The starting design is a 94-residue minibinder that rests its second and third helices against its target, a DUF3168 domain-containing protein.

Target sequence: MVEAKIIAALGPLVNDRVYPDTATADTPLPFITFQRAGGAPLVYVDGTLPDKANARMQINVWGKGRAEVSRVMAAVEEALCSAPAFGLPLGGPIDRSDELTGFKGAQQDFSIWYERS

Starting binder sequence: QNITLKDSDGTEFELSFEEEDDPEEQERQVKKQMKKMIRKIIKDVKKKLKKHHHHRHHNKIKLRVLRNFLKDIDKATPEEVDLMLLNIAEMLQQ

Every structure and binding effect described here is computed, and none is measured.

On the binder's second helix, Ile61 and Val65 cover target Pro89, while Arg64 forms a salt bridge with target Glu77. Both helices gather around target Phe86. The third also lays Leu83 and Leu86 against target Lys52 and Trp113, and supplies hydrogen bonds through Asn87 and Glu90. Each mutant is made from the current lead, initially this design, and compared with it. All substitutions are in the binder.

Problem: What does Leu86Ala do on the third helix?

Solution: It is computed to be unfavorable. Leucine touches target Leu49, Lys52 and Trp113, whereas the mutant cannot be placed reliably. A methyl group is probably too small to cover this largely nonpolar patch.

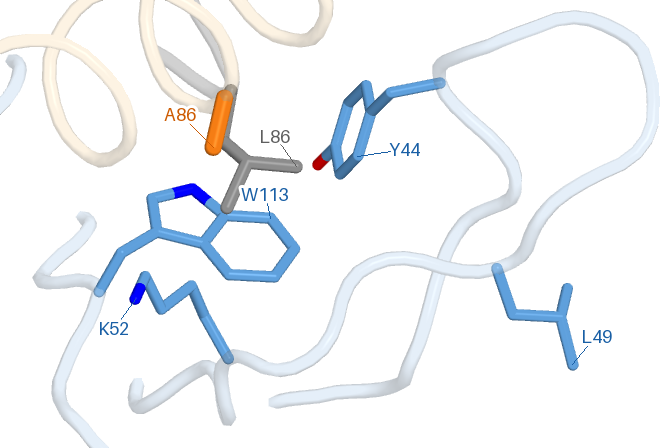
Leu86Ala, with the old side chain gray, the new one orange, and target residues including Leu49, Lys52 and Trp113 blue. Dashes in these pictures mark polar contacts in a single prediction; the text follows the consensus of the predictions, so the two can differ.

Problem: How does Glu90Asn, one turn along, fare?

Solution: The computed effect is strongly unfavorable. Glutamate lies against target Leu88 and hydrogen-bonds to target Ser111 and Trp113. The shorter asparagine may lack that reach, though there is no trustworthy pose to confirm this.

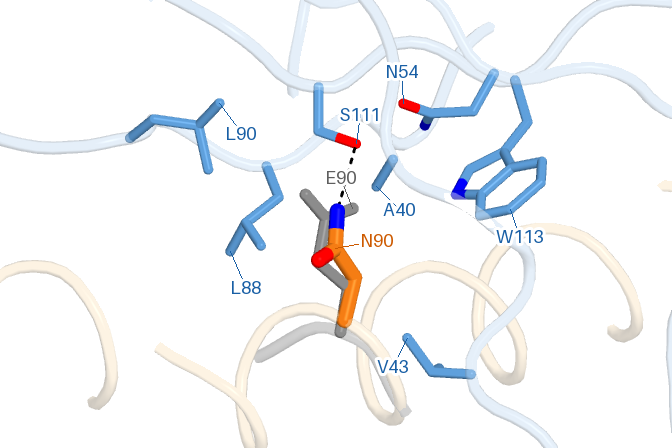
Glu90Asn beside target Leu88, Ser111 and Trp113.

Problem: What happens with Leu86His?

Solution: This is computed to be highly unfavorable, and the binding mode becomes uncertain. Histidine has bulk, but its polar ring may be a poor replacement for leucine against target Leu49 and Trp113.

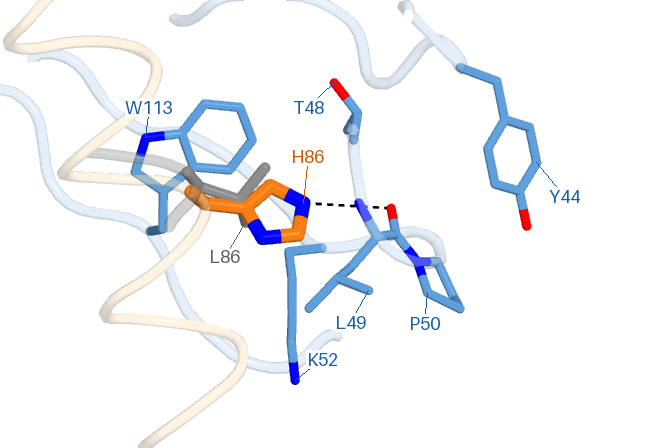
Leu86His near target Leu49, Lys52 and Trp113.

Problem: On the second helix, what follows from Val65Asn?

Solution: The computed result is unfavorable. Valine meets the nonpolar ring of target Pro89, where an amide would probably shed water without gaining hydrogen bonds. No dependable pose emerges.

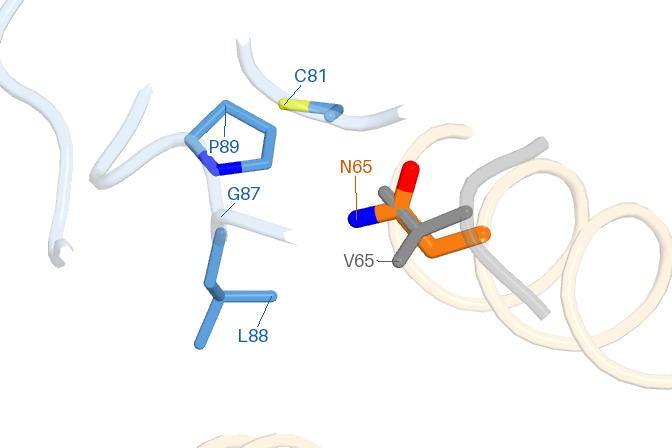
Val65Asn with target Cys81, Leu88 and Pro89.

Problem: What is the effect of Ile61Ser?

Solution: It is computed to be unfavorable, so the starting design remains the current lead. Isoleucine covers target Pro89 and Gly91, a surface that small, polar serine likely leaves exposed, although the mutant's placement is uncertain.

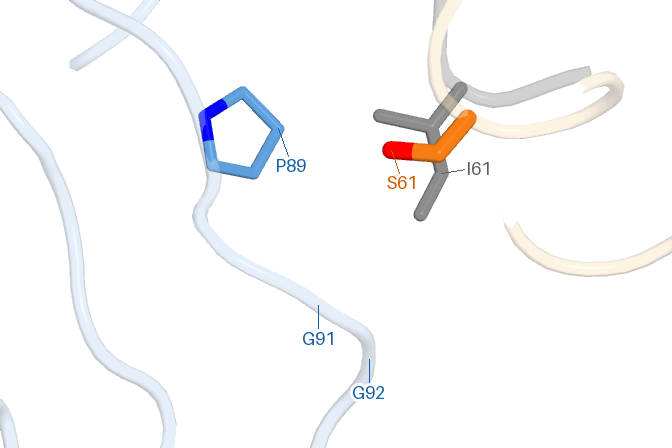
Ile61Ser beside target Pro89, Gly91 and Gly92.

Problem: What comes of adding a hydroxyl through Phe69Tyr?

Solution: The substitution is computed to be favorable and is carried forward. Phenylalanine on the second helix presses against target Phe86, while tyrosine only grazes target Phe86 and Gly87.

The benefit may arise elsewhere: binder Glu79 trades contact with the like-charged target Glu115 for a salt bridge with target Lys52, and binder Val65 and Leu83 reach target Leu88 and Phe86, respectively. Binder Asp72 and Leu86 lose some packing, however, so the cause is unclear.

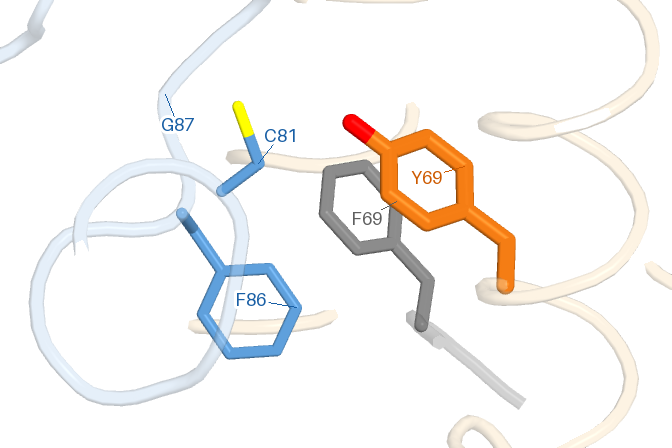
Phe69Tyr with target Cys81, Phe86 and Gly87.

Problem: How does Leu86Tyr compare with the current lead?

Solution: It is computed to be neutral and is set aside. Tyrosine keeps leucine's contact with target Trp113, touches target Leu49 and hydrogen-bonds to target Thr48. Losses may offset this, as binder Ile61 leaves target Gly91 and binder Glu90 loses its bond to target Ser111.

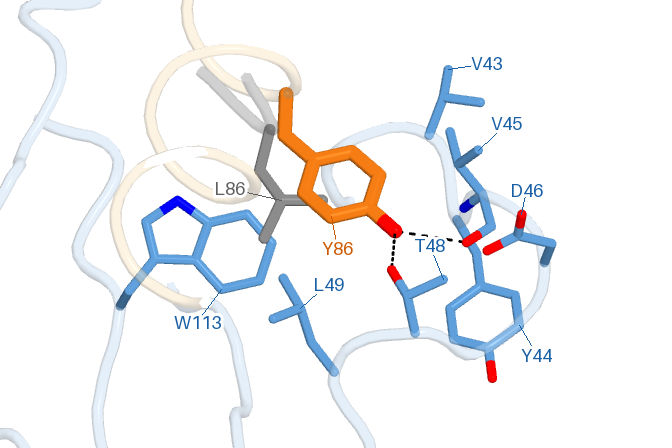
Leu86Tyr near target Thr48, Leu49 and Trp113.

Problem: What does the pair Tyr69His/Glu80Arg do?

Solution: Together they are computed to be very unfavorable. Both original residues border target Phe86, and the mutant has no reliable pose. A smaller polar ring and a reversed charge might each disturb that region, but their effects cannot be separated.

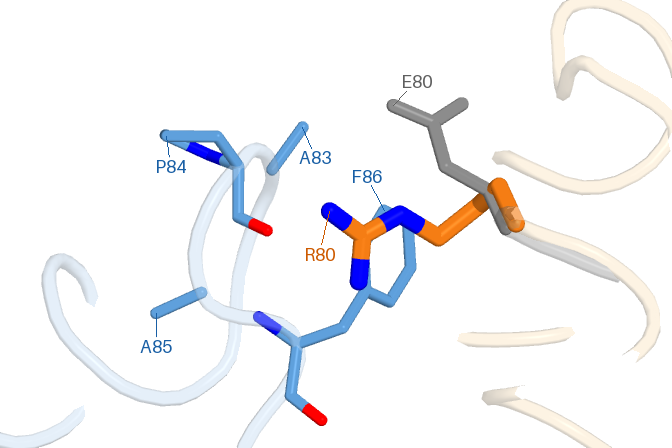
Glu80Arg, overlaid on the earlier design's pose, beside target Pro84 and Phe86.

Problem: What about two tyrosines, Ile61Tyr/Glu80Tyr?

Solution: Computed binding is about the same, and neither is kept. Binder Tyr61 retains target Gly91 but exchanges target Pro89 for Glu77 and Gly92. Binder Tyr80 meets target Phe86 as glutamate does, while binder Met84 loses that ring. Packing seems merely redistributed.

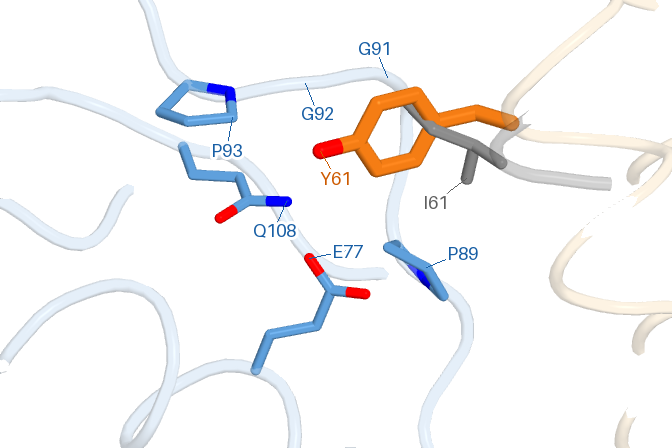
Ile61Tyr with target Glu77, Pro89, Gly91 and Gly92.

Problem: What happens when Arg64Met/Glu90Ile removes two charges?

Solution: The pair is computed to be neutral, and the current lead stands. Binder Met64 gives up the salt bridge to target Glu77 and lies against target Glu78 and Cys81. Binder Ile90 loses the bond to target Ser111, but keeps target Leu88 and adds target Leu42 and Val45. The binder shifts, and nonpolar packing may compensate for the lost polar contacts.

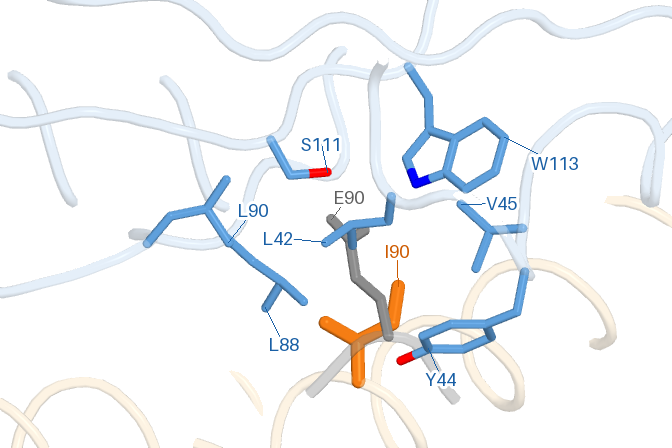
Glu90Ile among target Leu42, Val45, Leu88 and Ser111.

Problem: How does Glu80Phe fare?

Solution: It makes no clear computed difference and is dropped. The side chain's contact moves from target Phe86 to Ala83, apparently an even trade.

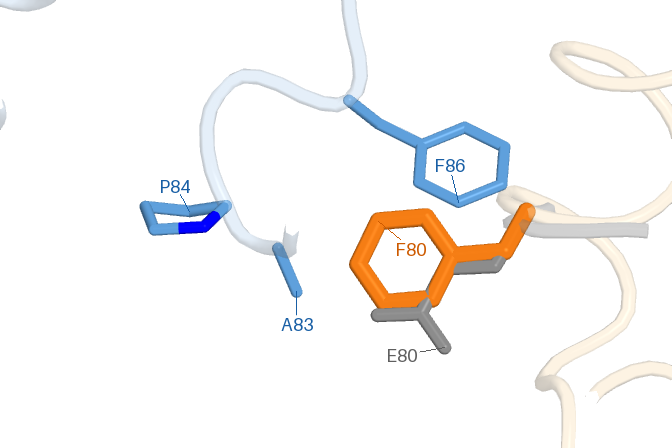
Glu80Phe beside target Ala83, Pro84 and Phe86.

Problem: What results from Asn2Thr/Lys6Thr/Leu83Ile/Leu86Tyr?

Solution: This mutant is computed to be favorable and becomes the current lead. Binder positions 2 and 6, on the first strand, have no lasting target contact before or after. Binder Ile83 and Tyr86 both retain target Trp113, though position 83 loses target Lys52 and Phe86.

On the binder's second helix, Asn68 gains a hydrogen bond to target Glu78, and Tyr69 to the backbone of target Phe86. Binder Val65 moves from target Leu88 to Cys81, and binder Ile61 leaves target Gly91. The new bonds may explain the gain, but no single substitution can be credited.

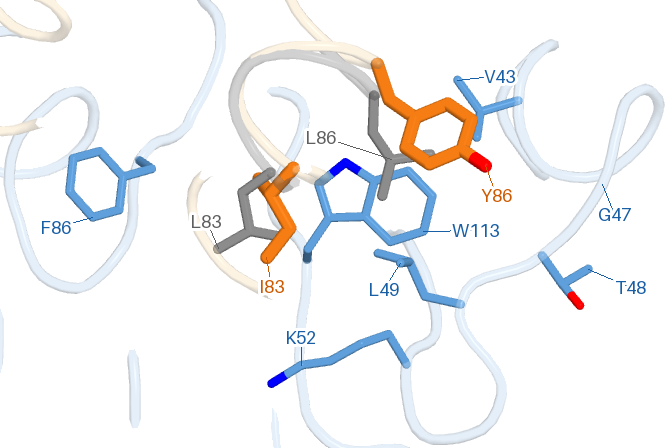
Leu83Ile/Leu86Tyr with target Leu49, Lys52, Phe86 and Trp113.

Problem: What does Asn87Ser do in the third helix?

Solution: It is computed to be strongly favorable and is kept. Serine preserves asparagine's hydrogen bond to the backbone of target Phe86, while giving up contact with target Leu88 and a bond to target Trp113. Binder Gln94 also loses a bond to the backbone of target Pro89.

Meanwhile binder Tyr69, Glu80 and Tyr86 gain packing against target Cys81, Pro84 and Lys52, respectively. The smaller residue may let the helices settle more snugly, though the contacts do not fully explain so large a gain.

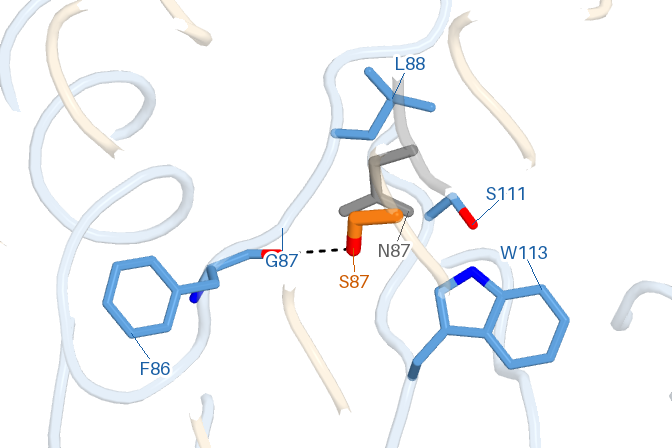
Asn87Ser near target Phe86, Leu88 and Trp113.

Problem: What if Tyr86Leu restores the original residue?

Solution: The computed effect is neutral, so tyrosine stays. Leucine loses the hydrogen bond to the backbone of target Pro50, but still covers target Val45, Lys52 and Trp113. Both it and binder Asp82 also reach target Leu49. Nonpolar coverage seems to matter more than that bond.

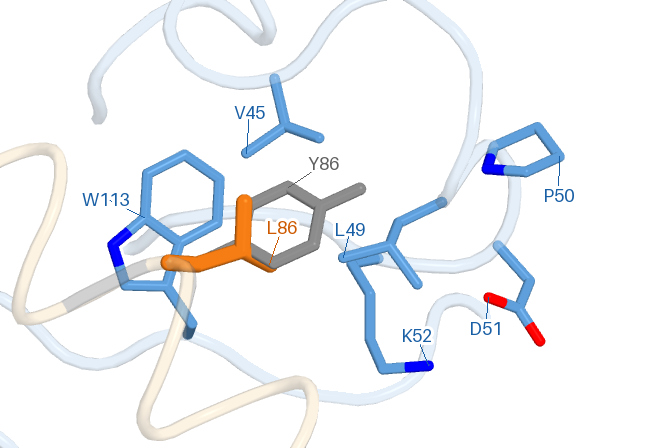
Tyr86Leu with target Val45, Leu49, Pro50, Lys52 and Trp113.

Problem: How does the charge reversal Glu79Arg play out?

Solution: Predicted binding is essentially unchanged, and glutamate stays. It sits close to the like-charged target Glu115, which arginine only brushes. Any relief of repulsion may be balanced by lost packing.

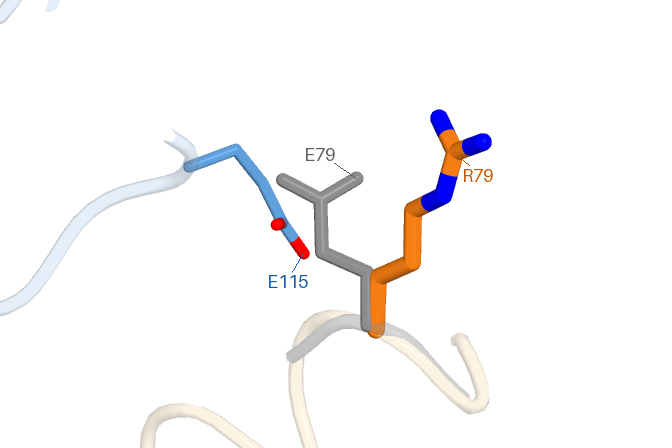
Glu79Arg beside target Glu115.

Problem: What is the effect of Ile61Arg/Asp82Val?

Solution: The pair is computed to be favorable and joins the current lead. Binder Arg61 keeps target Pro89 and adds target Gly91. Binder Val82 rests on target Pro50 and Lys52, which aspartate only skims. Binder Thr4 also gains a backbone-to-backbone hydrogen bond with target Asp46, and binder Glu90 reaches target Pro41, while binder Tyr69 loses target Cys81. Broader coverage plausibly helps, though each substitution's share is unknown.

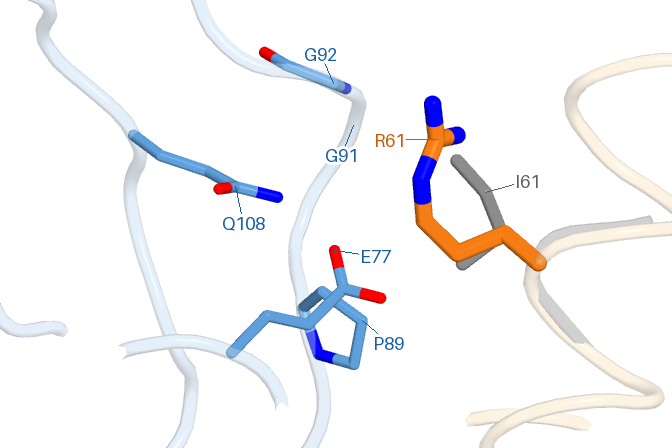
Ile61Arg near target Glu77, Pro89 and Gly91.

Problem: What does Ile83Lys change?

Solution: It is computed to be neutral and is not adopted. Lysine keeps isoleucine's packing against target Lys52 and Trp113 and hydrogen-bonds to the backbone of target Pro84, while binder Gln94 regains its bond to target Pro89. The cost of bringing a charge into the interface may cancel these gains.

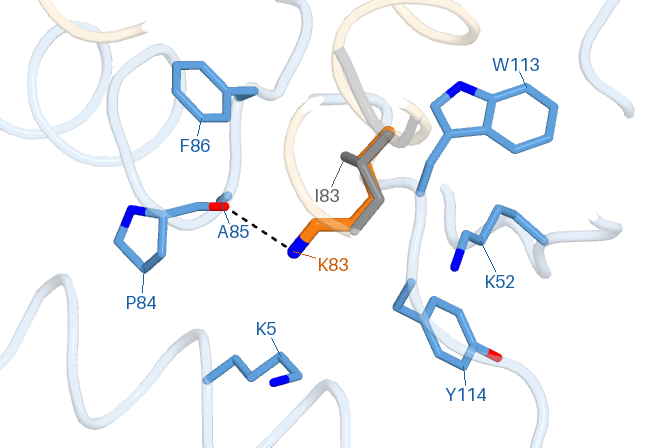
Ile83Lys with target Lys52, Pro84 and Trp113.

The best design overall carries Asn2Thr/Lys6Thr/Ile61Arg/Phe69Tyr/Asp82Val/Leu83Ile/Leu86Tyr/Asn87Ser. It is computed to be far more favorable than the start, with a confidently predicted interface.

Final binder sequence: QTITLTDSDGTEFELSFEEEDDPEEQERQVKKQMKKMIRKIIKDVKKKLKKHHHHRHHNKRKLRVLRNYLKDIDKATPEEVVIMLYSIAEMLQQ

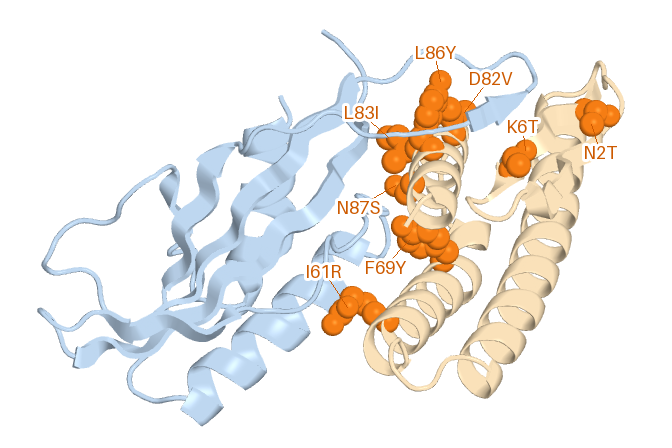
The final complex, with the target pale blue, the binder pale orange, and side chains that differ from the start as orange spheres.

Against this target, the predictions favor two helices that cover nonpolar surface and hydrogen-bond to the backbone around target Phe86. Serine at binder position 87 and tyrosine at 69 supply those bonds, and each is favorable as a single substitution. Binder position 86 suits leucine or tyrosine against target Leu49, Lys52 and Trp113, beside a side chain with an aliphatic stretch at 83. Over target Pro89, the predictions favor valine at binder position 65 and a sizeable residue at 61, where arginine helps when paired with Val82. Binder position 90 appears to need contact with target Leu88, provided by glutamate or, alongside Met64, by isoleucine.

In the binder, the predictions argue against alanine or histidine at 86, asparagine at 65 or 90, serine at 61, and His69 combined with Arg80. Aromatic residues at 80 and a reversed charge at 79 are tolerated but bring no predicted gain.